Biochemist: Which surface does the binder cover? The target is an isochorismatase hydrolase from Simiduia, and the design is a 68-residue minibinder.

Target sequence: MAVNWIQAALVIIDVQKAIDADYWHKQGARNNPEAEQVIARLLEYWRSRHWPIVHVRHSSHSPESAYHARSPGFAFKLKVQTGVKELVVTKRENSGFVNTSLHAELKQLRCDKLVICGVTTNHSVDATVRHARALGYAVRLVTDGCAAFPLALPSGDMVSAQQVHDIFCANLACEYAELVTSDQLMA

Starting binder: SIPVDIAGVQDQIALNEEQLNAIRERLALAAQGVDQGEGFEVEEEEDGEKLVEEQIARLRERLAALQQ

Predicted complex (target, then binder):
Amino acid sequence: MAVNWIQAALVIIDVQKAIDADYWHKQGARNNPEAEQVIARLLEYWRSRHWPIVHVRHSSHSPESAYHARSPGFAFKLKVQTGVKELVVTKRENSGFVNTSLHAELKQLRCDKLVICGVTTNHSVDATVRHARALGYAVRLVTDGCAAFPLALPSGDMVSAQQVHDIFCANLACEYAELVTSDQLMA
Amino acid sequence: SIPVDIAGVQDQIALNEEQLNAIRERLALAAQGVDQGEGFEVEEEEDGEKLVEEQIARLRERLAALQQ
């Protein structure tokens, strides 16, 4: 019965320089300002154990987007820069599994357990977690390694970044993922 | 499930080549003294160039394996 999460794949979603672009923070700052430092610690932890690491990056179709392949924003943030033998998966939709090699790569690695973190909680992270569960993966979502931005309701009322993050984490906890903190994973 | 196929690998190569070309263009302009904006660091771009070149090499190896 033992430890079932040894060699789980760490999957890092869209932590690219683009996340600092004006588009994302025009309605306010994200929650979890330390999320990238949390992810950097998770990377050190995984690397020391030689467990699988997958870096997912978003490639926008929009040439004006900071996430476009020609933009300087496309590059991974330095704190979470890829290692030489770590997998890089590029997606063009919110889910990291849509029209990518992610599922095939994870199957080749014999990974059935995923530890997911990144940005944003309510966009690519949400979509990827739901998709992973639908494919049969067991998922742990690292809540302090994810971040969201404030969201305007159709009424015009604002929901804070933390409230957006908490609501989407709560919803994912219902049927899709176990919520964990980085301290719980590394304890 | 969709296995990694030739078309998918070719698309990934093309995307990485697009990034590589953009990095090289920015480095060339910086070498000519053209301001590349706030946050631009030559060493970071050079490191990025090497990482992207390595990714392309890995993808080309995968493509060759699929085509045999």

Structural biologist: Its two helices lie across a patch of loops, strands and helices, including the target's loop around Arg70 and the strand residues Arg57, Val88 and Thr90. All structures and outcomes here are computed, not measured.

Biochemist: The first mutant is A22Y, in helix 1, where the binder's Ala22 rests against the target's Arg70. What happens?

Structural biologist: It is predicted to impair binding. Tyrosine reaches the target's Ala69 as well, but the pose shifts and the binder's Glu18 loses Arg70. The ring may be too bulky here.

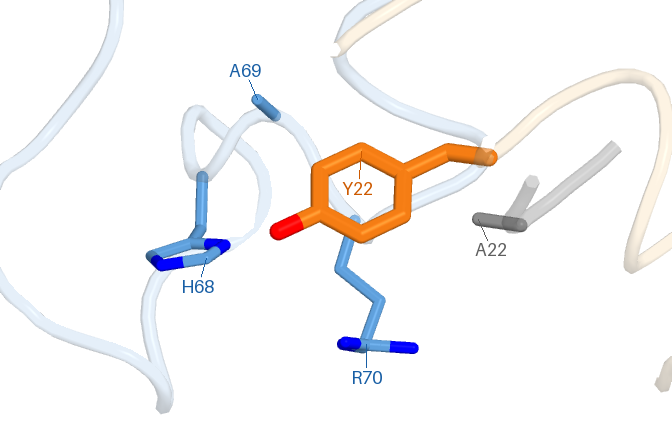
A22Y, with the old side chain gray, the new one orange, and target residues His68, Ala69 and Arg70 blue. Only one of the repeated predictions is pictured each time, with dashes for its possible hydrogen bonds; the text follows the consensus of the predictions, so the two can differ.

Biochemist: And D11E? The binder's Asp11 only grazes the target's Arg92.

Structural biologist: Predicted binding hardly changes. The longer glutamate forms a salt bridge with Arg92, but perhaps competition from water limits its value. The starting design remains the parent.

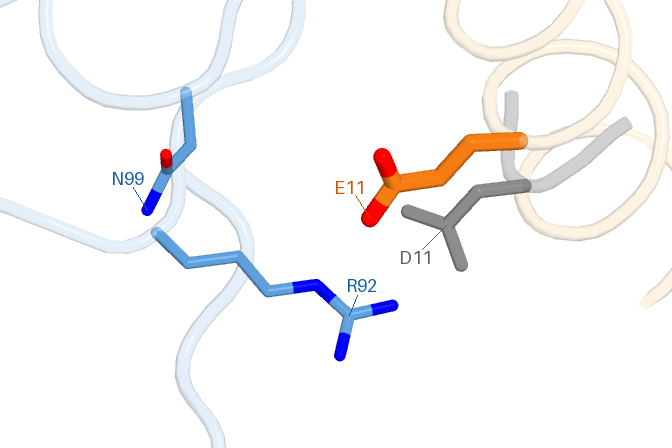
D11E beside target residues Arg92 and Asn99.

Biochemist: In helix 2, R58Y replaces an arginine that brushes the target's Val84 and Lys85. How does it fare?

Structural biologist: This edit is predicted to improve binding, so the mutant becomes the parent. Tyr58 settles against both residues, and its ring probably suits valine and the hydrocarbon part of lysine. Elsewhere, the binder's N-terminus gains contacts, while its Gln19 loses a hydrogen bond to the target's Arg57 and its Gln55 leaves Val88.

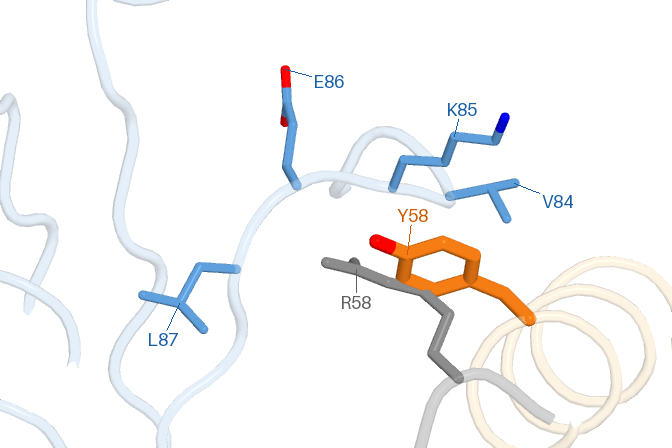
R58Y with target residues Val84, Lys85, Glu86 and Leu87.

Biochemist: What about E18Y? The binder's Glu18 lies against the target's Ala69 and Arg70.

Structural biologist: Here the prediction is impaired binding. Tyrosine keeps those contacts and adds the target's His68, but losing a negative charge near Arg70 may outweigh that.

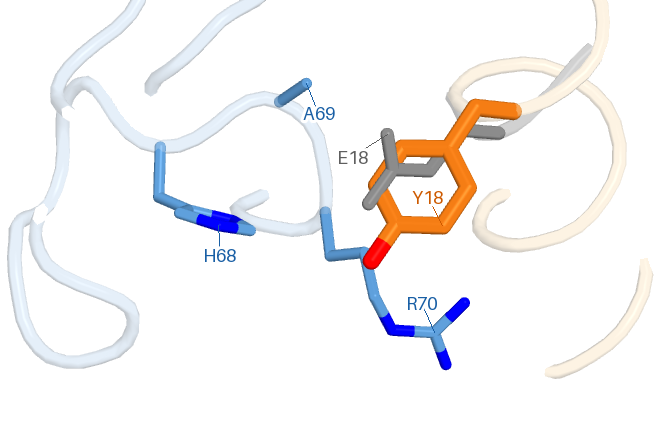
E18Y near target residues His68, Ala69 and Arg70.

Biochemist: L15Q changes a binder leucine touching the target's Ala69, Phe74 and Thr90. What follows?

Structural biologist: Binding is predicted to stay about level, and the parent stands. Gln15 keeps Thr90 and hydrogen-bonds to the target's Ser59. The binder's Asp11 and Gln12 gain polar contacts, while its N-terminus lets go. The new bonds may simply offset the lost packing.

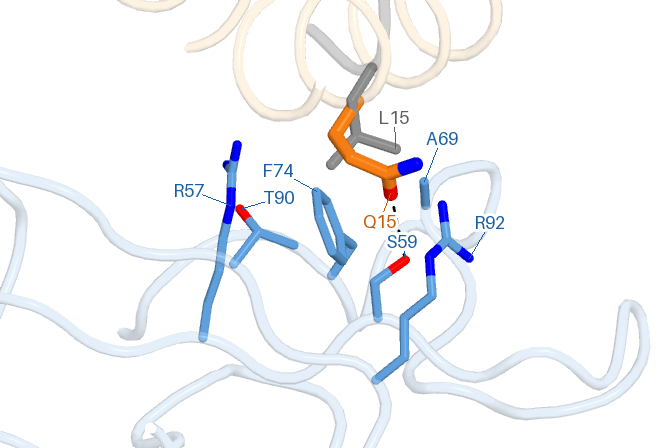
L15Q among target residues Ser59, Ala69, Phe74 and Thr90.

Biochemist: And V9T together with N21E? The binder's Val9 has no lasting target contact, and its Asn21 just skims the target's Arg70.

Structural biologist: The pair leaves predicted binding much the same and is not kept. Thr9 still has no steady partner. Glu21 forms a salt bridge with Arg70, possibly balanced by the loss of the binder's N-terminal contacts.

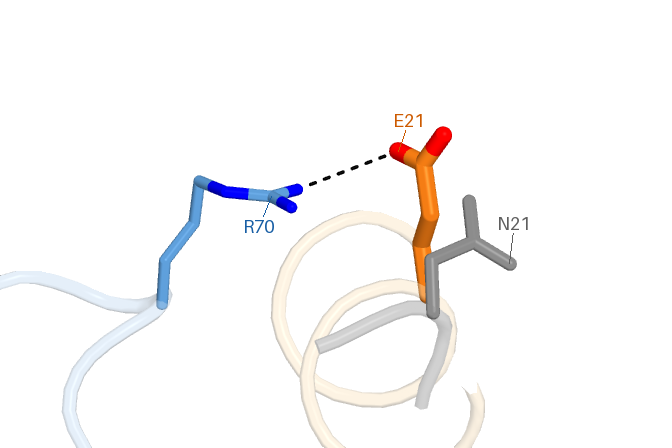
N21E beside the target's Arg70.

Biochemist: The binder's Arg26 hydrogen-bonds to the backbone of the target's Arg70 and leans on Pro72. What does R26N do?

Structural biologist: It is predicted to impair binding severely. The mutant cannot be placed reliably, so there are no new contacts to read. Asparagine is probably too short to reach that backbone.

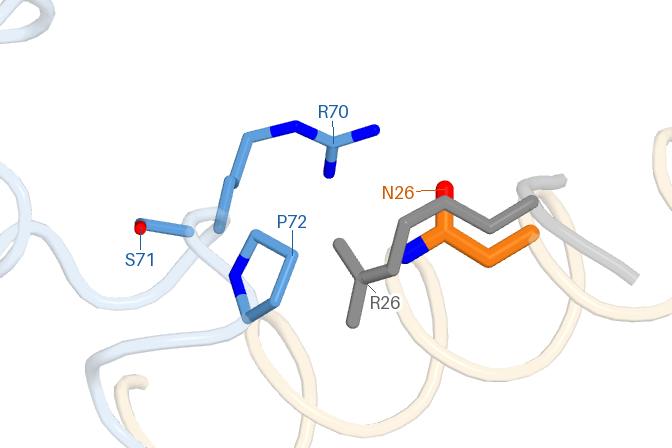
R26N with target residues Arg70, Ser71 and Pro72.

Biochemist: What about E18W with R26L? These replace the glutamate against the target's Ala69 and Arg70, and that same arginine.

Structural biologist: A large impairment is predicted, with no trustworthy bound arrangement. Leucine's side chain cannot donate a hydrogen bond, which may matter, but the effects of the two edits cannot be separated.

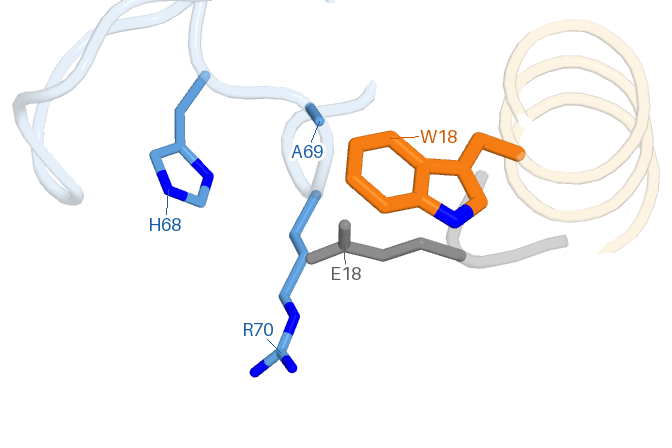
E18W near target residues His68, Ala69 and Arg70.

Biochemist: And R26I alone, at that contact with the target's Arg70 and Pro72?

Structural biologist: Predicted binding is sharply impaired, and the binder's placement is uncertain. A hydrophobic side chain near Pro72 apparently cannot stand in for arginine.

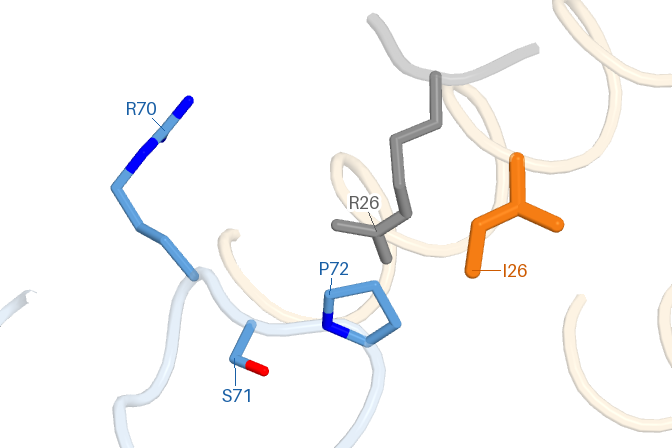
R26I beside target residues Arg70, Ser71 and Pro72.

Biochemist: R26F puts a ring where the arginine meets those same residues. What is the result?

Structural biologist: It too is predicted to impair binding greatly, so the parent keeps Arg26. Phe26 finds no stable contact, and the binder's Leu15 loses the target's Ala69. The binder's Phe40 and Glu45 pick up the target's Pro72 and Lys17, respectively, which seemingly cannot make up for the missing backbone bond.

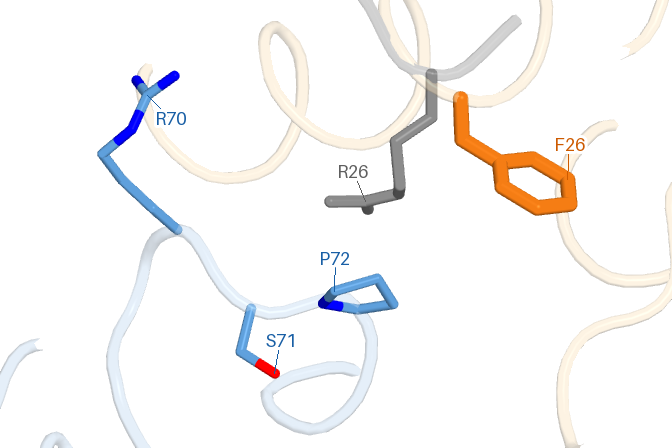
R26F alongside target residues Arg70, Ser71 and Pro72.

Biochemist: How about A22E with Y58K? The binder's Ala22 meets the target's Arg70, and its Tyr58 covers Val84 and Lys85.

Structural biologist: Together they are predicted to impair binding heavily, and both are dropped. No dependable pose emerges. Crowding at position 22 or loss of the ring at 58 could be responsible, but neither edit is seen alone.

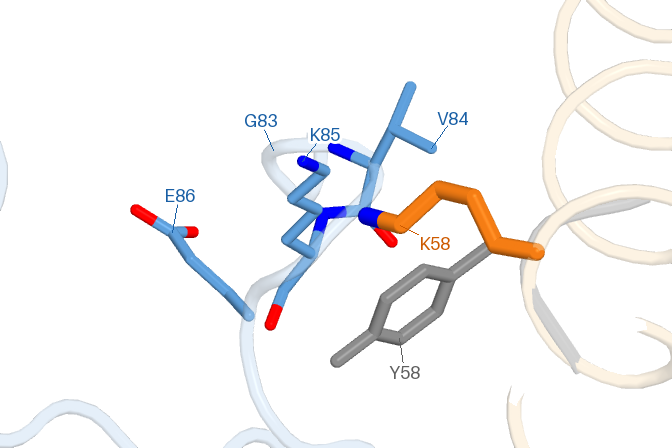
Y58K, with the mutant laid onto the parent's pose, near target residues Gly83, Val84, Lys85 and Glu86.

Biochemist: E54A shortens a helix 2 glutamate that touches the target's Val84. How does that compare?

Structural biologist: Binding is predicted to improve, making this the new parent. Ala54 still touches Val84, and the binder's Leu51 and Gln55 join it. The binder's Gln12 gains a hydrogen bond to the target's Val88 backbone, although the N-terminal contacts go. Removing a charged group probably lets the helix fit more closely around Val84.

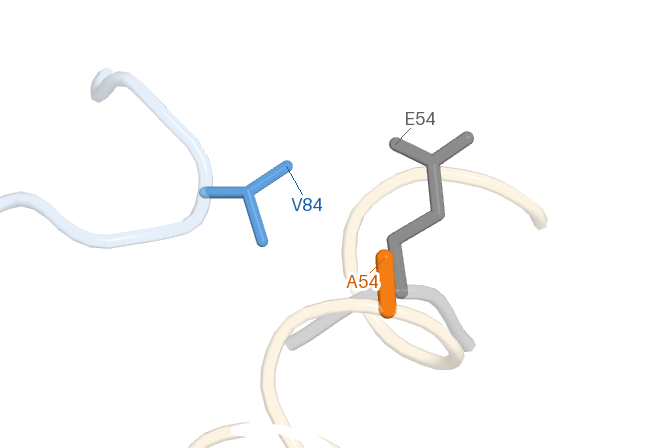
E54A beside the target's Val84.

Biochemist: What of D5L with L15V? In this parent, Asp5 has no persistent target contact, and Leu15 touches the target's Thr90.

Structural biologist: The combination is predicted to improve binding, and both edits carry forward. Leu5 lies against the target's Ala104 and Glu105, while Val15 meets Phe74 and Thr90. The binder's Val4 also contacts the target's Ser101, and its Gln12 hydrogen-bonds to Thr90. Added nonpolar packing is a plausible reason, though neither edit can take the credit alone.

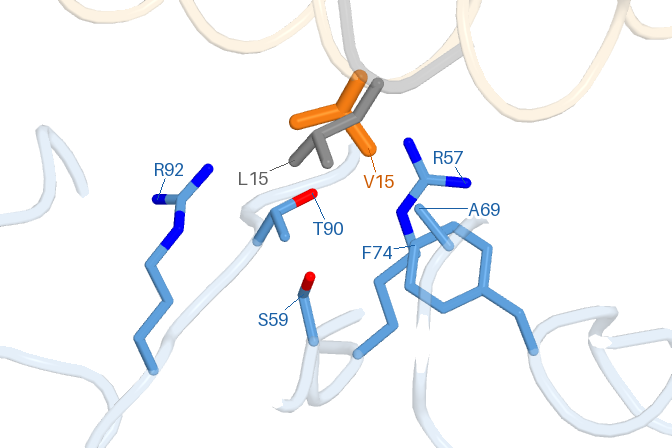
L15V among target residues Arg57, Ala69, Phe74 and Thr90.

Biochemist: The binder's Glu44 forms a salt bridge with the target's Lys17 and rests on Leu78. What does E44D change?

Structural biologist: Little, in predicted binding, so the parent stays. The shorter aspartate loses the bridge and scarcely reaches Leu78, suggesting that these contacts contribute little.

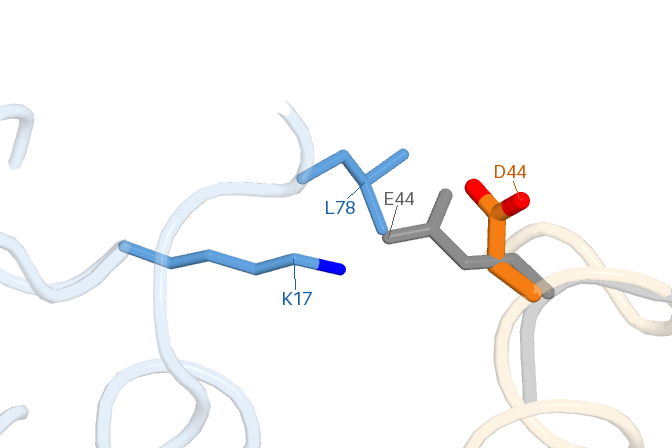
E44D with target residues Lys17 and Leu78.

Biochemist: And V15I, where the binder's valine sits against the target's Phe74 and Thr90?

Structural biologist: The edit is predicted to be roughly neutral, and valine is retained. Isoleucine touches the same residues, so the site seems to accept either branched side chain.

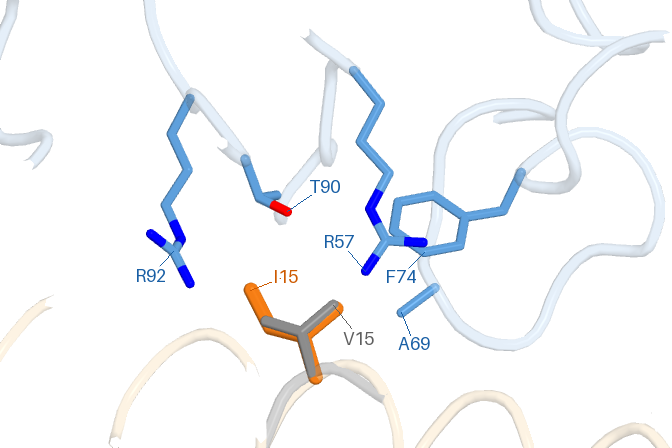
V15I among target residues Arg57, Ala69, Phe74 and Thr90.

Biochemist: Which design comes out best overall?

Structural biologist: The one carrying D5L, L15V, E54A and R58Y, which together are predicted to improve binding greatly over the start, with a confidently modelled interface.

Its sequence: SIPVLIAGVQDQIAVNEEQLNAIRERLALAAQGVDQGEGFEVEEEEDGEKLVEAQIAYLRERLAALQQ

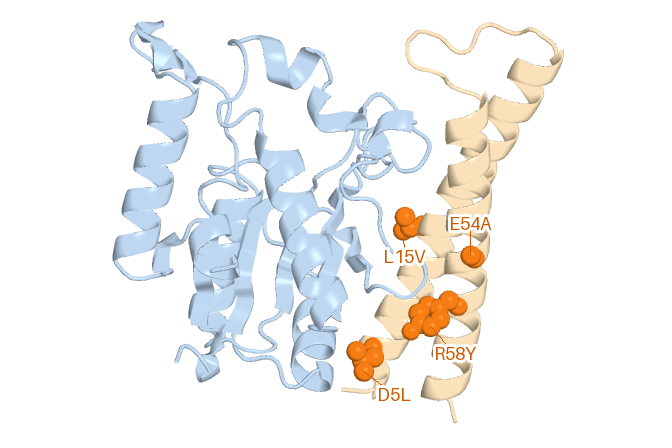
The final complex, with the target pale blue, the binder pale orange, and side chains that differ from the start as orange spheres.

Biochemist: So what does this target want from a binder?

Structural biologist: Most clearly, the predictions favor arginine at binder position 26, reaching the target's Arg70 backbone and Pro72. Around the target's Val84 and Lys85, they favor a small, uncharged residue at 54 and tyrosine at 58. Leu5 and Val15 are favored as a pair, giving nonpolar contact near the target's Ala104 and Phe74, though position 15 tolerates some variety.

Polar contacts complete the modelled interface: the binder's Gln12 with the target's Thr90, Asn16 and Gln19 with Arg57, Glu25 with Arg70, and Arg62 with Glu105. No edit tests those directly, and salt bridges gained or lost at binder positions 11, 21 and 44 come with little predicted change.

The predictions argue against replacing the binder's Arg26, or putting bulky rings at 18 and 22 beside the target's Arg70 loop, even when a ring touches more of the target.